Researcher: How does a small helical binder grip a surface where acidic side chains, arginines and hydrophobic groups sit close together, much of it on loops? That is the problem posed by this site on a gamma-glutamylcyclotransferase family protein from Chloroflexineae.

The target sequence is: MRPFFVYGTLKRGQSNYARLLAGQTVSETPAWLPGAALYTAGPYPFLVRAVDLVPPGSTVFGELMEVAPAQYQPVLALLDELEDFMPGRAGNLYERVVITVQTATGPREAWVYVAGAGAEEAIRQGRLRFIAGGVW

The starting minibinder is: SELVRLLEEVLEEAETPDELYDRFEIAFKRGMREALLLDELIDERINNLQKEYFDKLEAALEAGGDEEEAFEIAKAFIEELKELIEEIEEEEAQ

Predicted complex (target, then binder):
Amino acid sequence: MRPFFVYGTLKRGQSNYARLLAGQTVSETPAWLPGAALYTAGPYPFLVRAVDLVPPGSTVFGELMEVAPAQYQPVLALLDELEDFMPGRAGNLYERVVITVQTATGPREAWVYVAGAGAEEAIRQGRLRFIAGGVW
Amino acid sequence: SELVRLLEEVLEEAETPDELYDRFEIAFKRGMREALLLDELIDERINNLQKEYFDKLEAALEAGGDEEEAFEIAKAFIEELKELIEEIEEEEAQ
Repeated sequence: MRPFFVYGTLKRGQSNYARLLAGQTVSETPAWLPGAALYTAGPYPFLVRAVDLVPPGSTVFGELMEVAPAQYQPVLALLDELEDFMPGRAGNLYERVVITVQTATGPREAWVYVAGAGAEEAIRQGRLRFIAGGVW
Repeated sequence: SELVRLLEEVLEEAETPDELYDRFEIAFKRGMREALLLDELIDERINNLQKEYFDKLEAALEAGGDEEEAFEIAKAFIEELKELIEEIEEEEAQ
């Protein structure tokens, strides 16, 4: 079962944690992704890794959510719905990808919802706001 | 607009304040996806209104608040959003 790296509204204490993740996880630990940056259109952050959009030394900080085996598929489905992600659809708001993130006990492969192509293009056009420090 | 249509549908269908909140958020993400794909301006006034009302709904949910209150907040939100979208569309047509 692959964990989820969350960096926005799904972090503990954020609006979507209680409704979607609380009680569904067996582990919730700090994690971070060097070489990434956050941008926002206001209510939601977008994680990007494109070199032209990531300032030198930029790191995104978040949490690694390990979901209980029995809850893994239901949680995956709920998160895809929350992020309006459809596999294979062009123009998704977020893309769900596998990224190796860092933890205090070493690197871990995780699901991450990164900016989709439309959001990345909007960032390049200067339409989204950079979030300094990589914390939502 | 498609966003308002989706929100009105959620208001009619949702059975609990938690469902109302969750489905409103999904509707806003779908609207954002469409705006980004069409290279449309993401108007900060819409972002501010969304934040204002989502904060109100979240506070009502945390207090174990009156179910009727949560639905009245959502209804007021939709009405203000409709007015704002009409204003924005009129500005863009000029």

Modeller: The binder meets the site with its second helix, the following loop and its third helix. All the structures and binding outcomes here come from a model, and none is a measurement.

Researcher: What happens with Lys29Val and Arg33Asn together, both in the second helix?

Modeller: Predicted affinity is far lower, and the variant cannot be placed reliably on the target. In the starting design, Lys29 forms a salt bridge with target Glu83, hydrogen bonds to the backbone of Leu82, and lies against Tyr44 and Leu93. Binder Arg33 hydrogen bonds to the backbone of target Ala90 and Gly91. The shorter, uncharged replacements probably cannot reach these partners, though the loss cannot be assigned to either change alone.

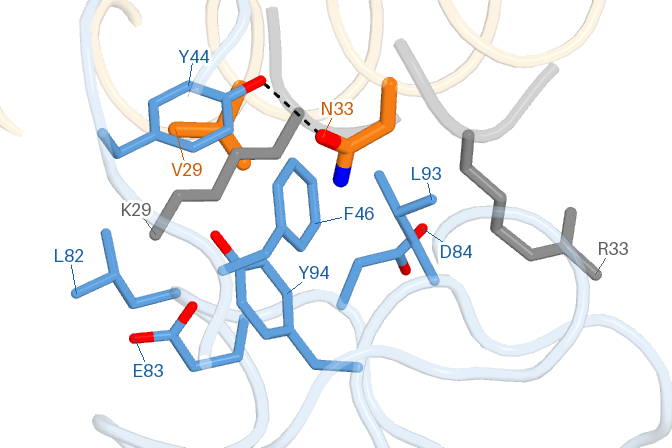
Lys29Val and Arg33Asn near target Tyr44, Leu82, Glu83 and Leu93, with old side chains gray, new ones orange and target residues blue. In every panel, a dashed line is a polar contact in that particular model; the text counts only contacts that most of the models share.

Researcher: And Ile26Gly, in the same helix?

Modeller: It ranks far lower, again without a dependable bound structure. Ile26 rests against target Glu81. Glycine removes that side chain and favors helices poorly, so both packing and helix stability may suffer.

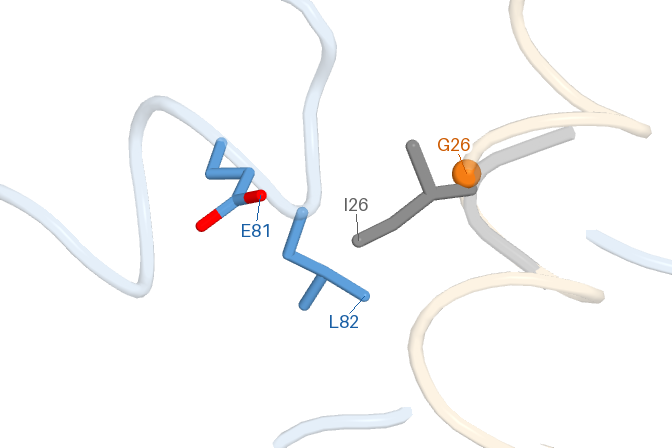
Ile26Gly beside target Glu81 and Leu82.

Researcher: What about Tyr21Arg, near the start of that helix?

Modeller: It is predicted to be neutral, so the starting design remains the running best. Arginine touches target Arg19 as tyrosine does, but brings like charges together, and binder Glu25 loses its salt bridge to Arg19. The contacts do not explain why this costs so little.

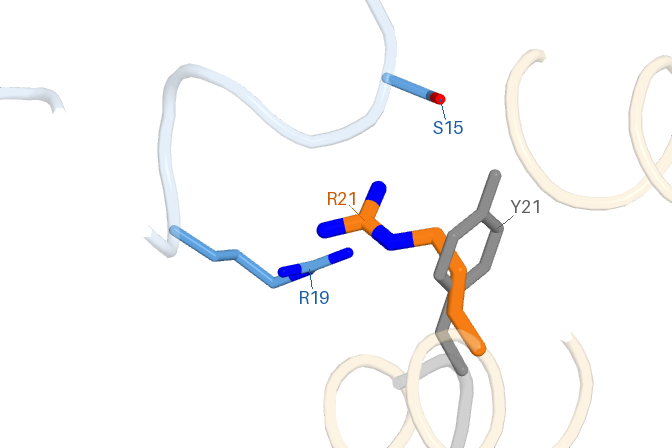
Tyr21Arg with target Ser15 and Arg19.

Researcher: How do Leu36Asn and Leu38Arg fare as a pair, at the helix's other end?

Modeller: The variant ranks about the same, and neither change is kept. Leu36 leans on target Ala119, whereas asparagine only grazes Gly118 and Arg127. Leu38 has no consistent partner, and arginine merely brushes target Arg127. Contacts elsewhere shift both ways, so these positions seem peripheral, although opposing effects could cancel.

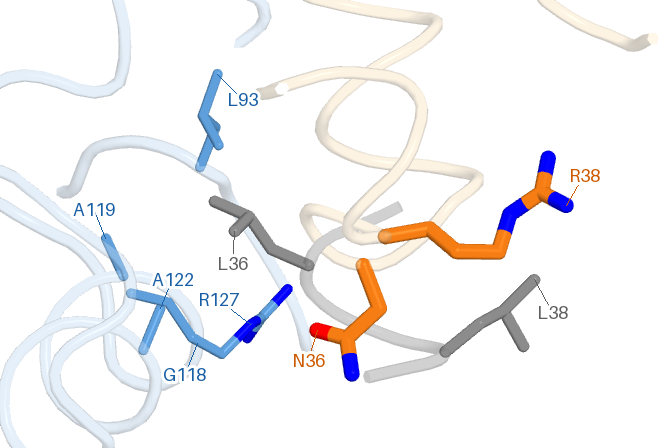
Leu36Asn and Leu38Arg near target Gly118, Ala119, Ala122 and Arg127.

Researcher: What does Leu41Pro do in the binder's loop?

Modeller: It is expected to enhance affinity, and this variant becomes the running best. Leu41 makes no lasting contact, and proline only skims target Arg127. Binder Met32 even loses contact with target Tyr44 and Phe46, so the contacts do not account for the gain. Proline restricts the backbone and may hold the loop in a suitable shape.

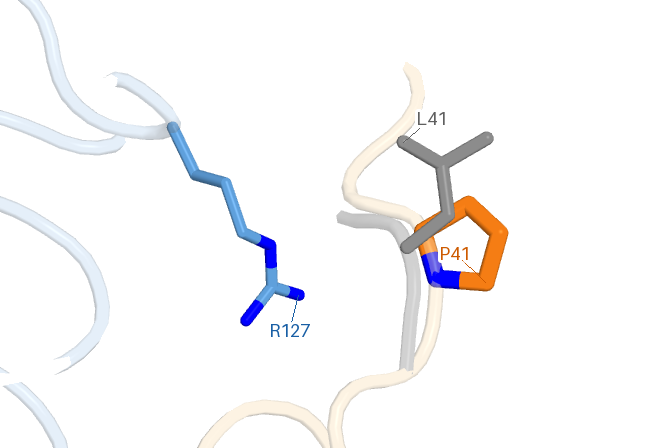
Leu41Pro beside target Arg127.

Researcher: With Pro41 in place, what about Ile42Trp next door?

Modeller: The modelled interaction gets weaker, and isoleucine stays. Ile42 sits against target Ala41, while tryptophan finds no stable partner. Binder Asn47 also loses contact with target Gly42, despite gains by binder Met32 and Gln50. In this setting, the large ring apparently does not settle against the target.

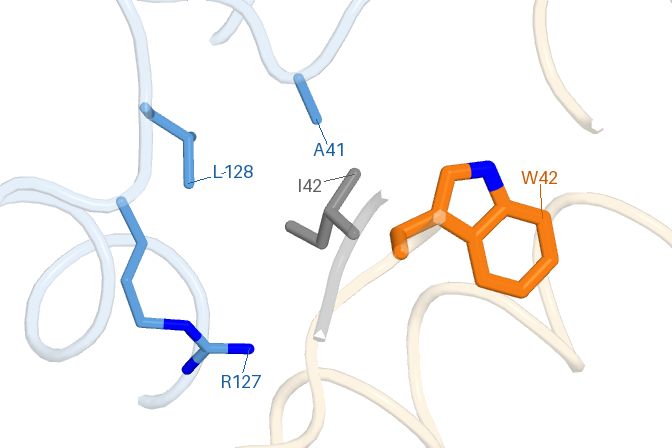
Ile42Trp near target Ala41, Arg127 and Leu128.

Researcher: And Ile42Val?

Modeller: That is predicted to be deleterious. Valine keeps the branched shape but is a carbon shorter, making only glancing contact with target Ala41 and Arg127. Binder Asn47 again loses target Gly42. Isoleucine seems to fit this version of the loop better than either the larger or the smaller residue.

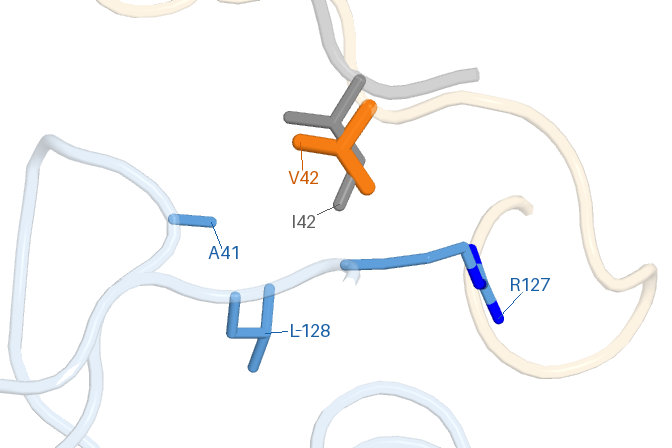
Ile42Val near target Ala41, Arg127 and Leu128.

Researcher: What follows from Lys29Glu on its own?

Modeller: Predicted affinity is far lower, and no trustworthy binding pose emerges. Lysine offers a positive charge to target Glu83 and a hydrogen bond to the Leu82 backbone. Glutamate would face both with a negative charge, and it has less hydrocarbon to lay against Tyr44 and Leu93. Together with the valine-containing variant, this suggests a need for a long, positive side chain.

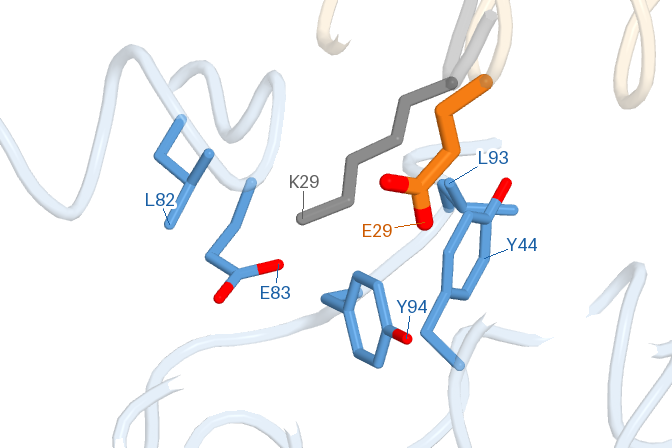
Lys29Glu, laid onto the earlier design's pose, with target Tyr44, Leu82, Glu83, Leu93 and Tyr94.

Researcher: How about Asp22Thr, early in the second helix?

Modeller: It ranks higher, so Thr22 joins Pro41 in the running best. Asp22 forms a salt bridge with target Arg19, which threonine only just reaches. Meanwhile, binder Asp18 comes against Arg19 and binder Ile26 adds contact with target Leu82. An exposed salt bridge competes with water and can be worth little, so a small repacking of the helix may outweigh it.

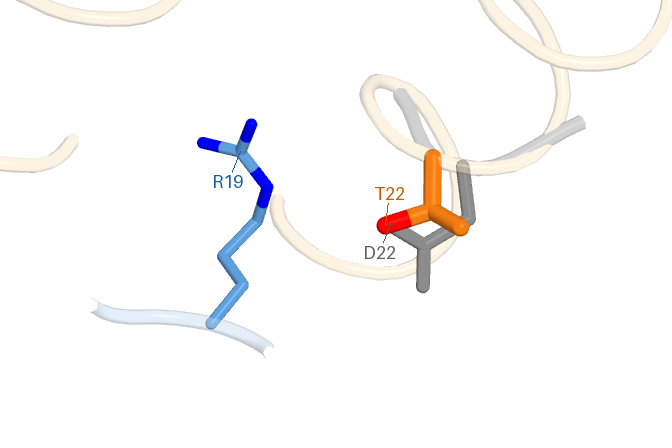
Asp22Thr beside target Arg19.

Researcher: What does Ile26Leu give?

Modeller: It is expected to reduce affinity and is not kept. Ile26 now lies against target Glu81 and Leu82, whereas leucine contacts Asp84 instead. Binder Glu25 also loses target Leu82, and new polar contacts with target Arg19 do not compensate. The two side chains are isomers, so the position of the branch probably matters.

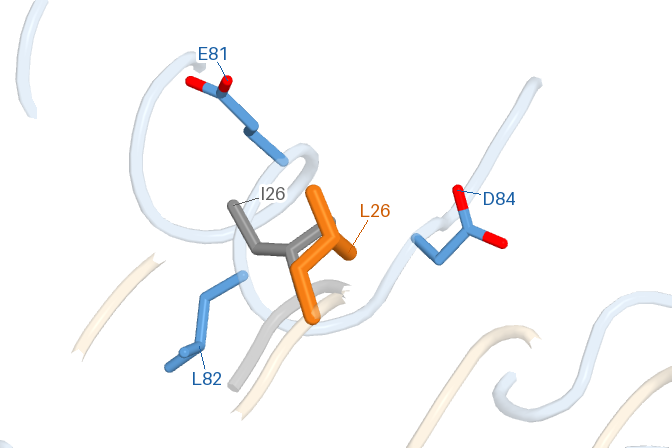
Ile26Leu with target Glu81, Leu82 and Asp84.

Researcher: And Ala35Leu, late in that helix?

Modeller: Predicted affinity is essentially unchanged, and alanine stays. Either residue makes only marginal contact with target Arg127, while binder Ile42 loses target Ala41 in the variant. The extra hydrophobic surface seems to have nothing to bury itself against.

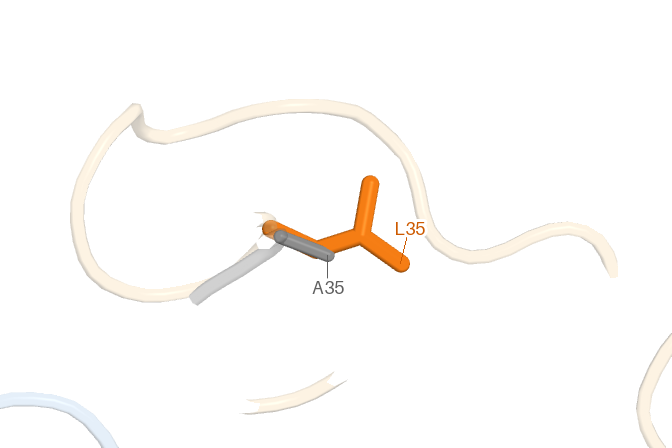
Ala35Leu, with no target residue close enough to be drawn.

Researcher: What about Glu58Asp, in the third helix?

Modeller: It is predicted to be neutral and is not carried forward. Glu58 touches target Ser15. Aspartate instead forms a salt bridge with target Arg19, and binder Tyr21 gains a hydrogen bond to that arginine. As at binder position 22, pairing a charge with Arg19 appears to offer little.

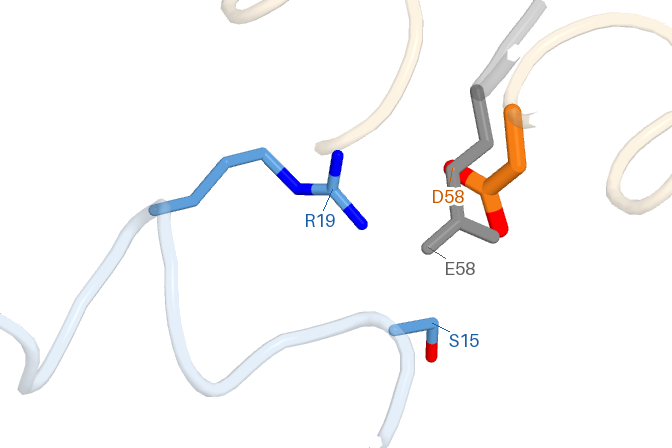
Glu58Asp with target Ser15 and Arg19.

Researcher: How does Ile26Phe compare?

Modeller: The modelled interaction gets weaker, so Ile26 remains. Phenylalanine keeps the contacts with target Glu81 and Leu82, but the salt bridge from binder Arg30 to target Asp84 disappears. The ring may disturb the local fit. With glycine and leucine also ranking lower, this position seems to need isoleucine's particular shape.

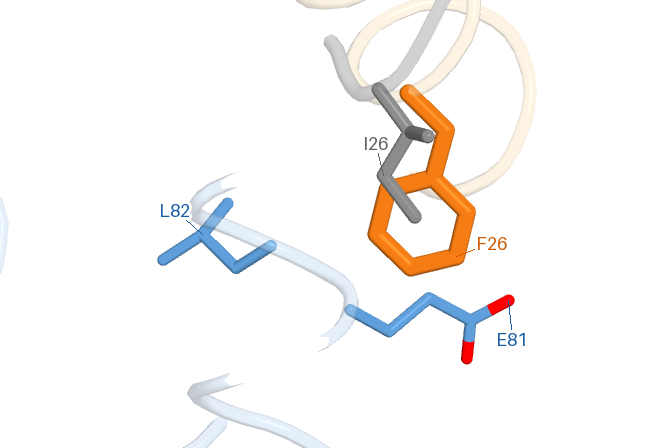
Ile26Phe against target Glu81 and Leu82.

Researcher: What happens with Asp39Ser in the loop?

Modeller: It ranks about level, leaving the running best as it is. Asp39 forms a salt bridge with target Arg127, while serine only brushes Gln125 and Arg127. That charge pair seems dispensable, perhaps because water solvates the separated groups about as well.

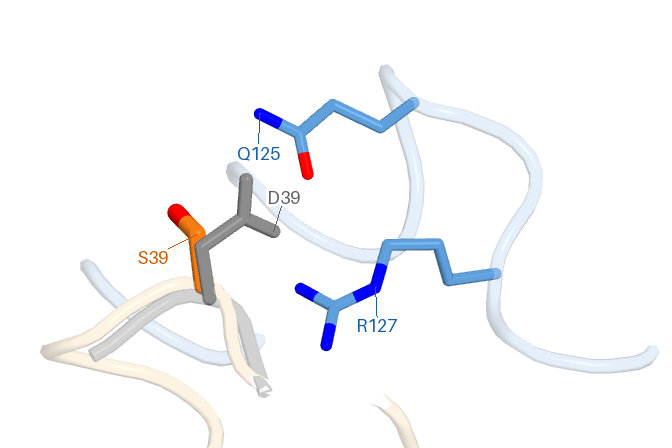
Asp39Ser near target Gln125 and Arg127.

Researcher: What about Phe28Ala in the second helix, combined with Ile42Trp?

Modeller: Predicted affinity is far higher, and both changes enter the running best. Position 28 has only faint contact with target Tyr44, before and after. Position 42 trades its contact with target Ala41 for a backbone hydrogen bond to Arg127. Binder Met32 regains target Tyr44, Lys29 reaches target Tyr94 and Tyr21 meets target Ser15, although some other contacts fade.

Removing the phenyl ring may make room for tryptophan or let the helix settle differently. However, Ile42Trp alone ranks lower in the earlier design that lacks Thr22, and Phe28Ala never appears alone, so the credit belongs to the pair.

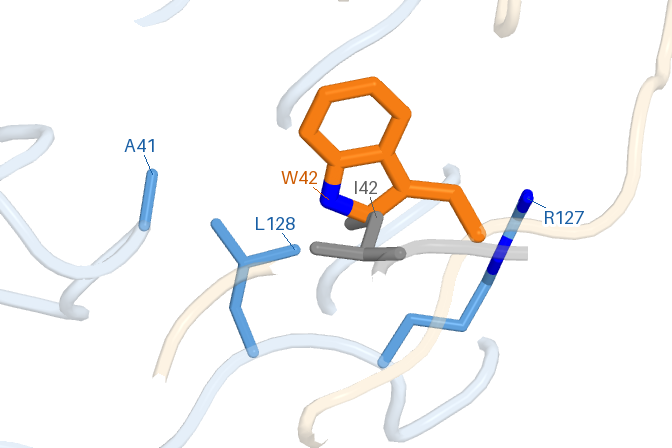
Ile42Trp, from the variant that also carries Phe28Ala, near target Ala41, Arg127 and Leu128.

Researcher: On that background, what does Lys51Phe do in the third helix?

Modeller: It is expected to reduce affinity sharply, and lysine stays. Lys51 touches target Gly42, and phenylalanine extends that contact to Thr40 and Pro43. Yet the binder loses the Trp42 backbone hydrogen bond to target Arg127, the Glu44 salt bridge to target Arg129, and the Met32 contact with target Tyr44. The rigid ring may gain its local packing by displacing neighboring parts of the interface.

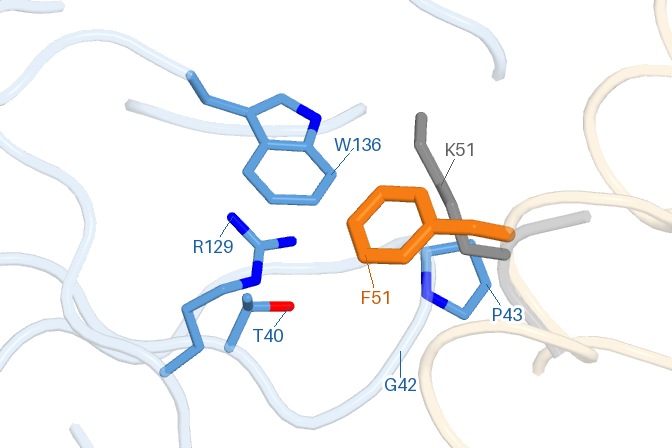
Lys51Phe with target Thr40, Gly42, Pro43 and Arg129.

Researcher: And Gln50Glu, just before it?

Modeller: It ranks far lower and is not kept. Both side chains lie against target Pro43, but with glutamate, binder Met32 loses target Ala41, Tyr44 and Leu128. Glutamine can donate hydrogen bonds, and does form one with target Tyr44 in the starting design. Glutamate has nearly the same shape, so the likely cost is a charge that must shed water beside a largely nonpolar loop.

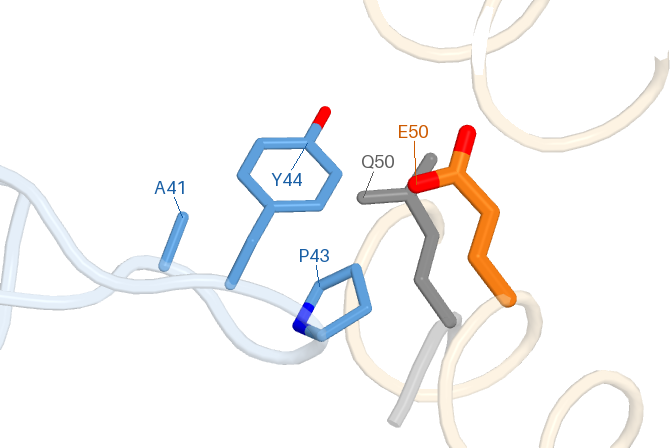
Gln50Glu with target Ala41, Pro43 and Tyr44.

Researcher: Which design comes out best overall?

Modeller: The one carrying Asp22Thr, Phe28Ala, Leu41Pro and Ile42Trp. It ranks far higher than the start, and its interface is predicted with confidence.

Its sequence is: SELVRLLEEVLEEAETPDELYTRFEIAAKRGMREALLLDEPWDERINNLQKEYFDKLEAALEAGGDEEEAFEIAKAFIEELKELIEEIEEEEAQ

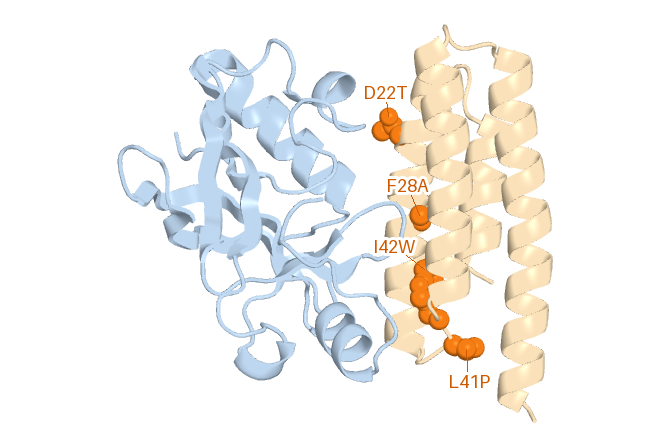
The whole final complex, with the target pale blue, the binder pale orange and side chains that differ from the start as orange spheres.

Researcher: So what does this target want from a binder?

Modeller: The predictions favor a long, positive side chain at binder position 29, reaching target Glu83 and the Leu82 backbone, and isoleucine at 26 against target Glu81 and Leu82. Binder Met32 covers the patch around target Tyr44, Phe46 and Leu93, Arg30 pairs with target Asp84, and Arg33 bonds to the target backbone at Ala90 and Gly91, though none of these three is changed in isolation.

Beside target Gly42 and Pro43, the predictions favor neutral glutamine at binder position 50 and flexible lysine at 51. They also favor threonine at 22, proline at 41, and tryptophan at 42 when accompanied by alanine at 28. Positions 21, 35, 36, 38, 39 and 58 appear tolerant of the changes tried, and salt bridges to target Arg19 and Arg127 seem to add little. The changes to avoid are negative charge at binder position 29 or 50, an aromatic ring at 51, and a different size or branching at 26.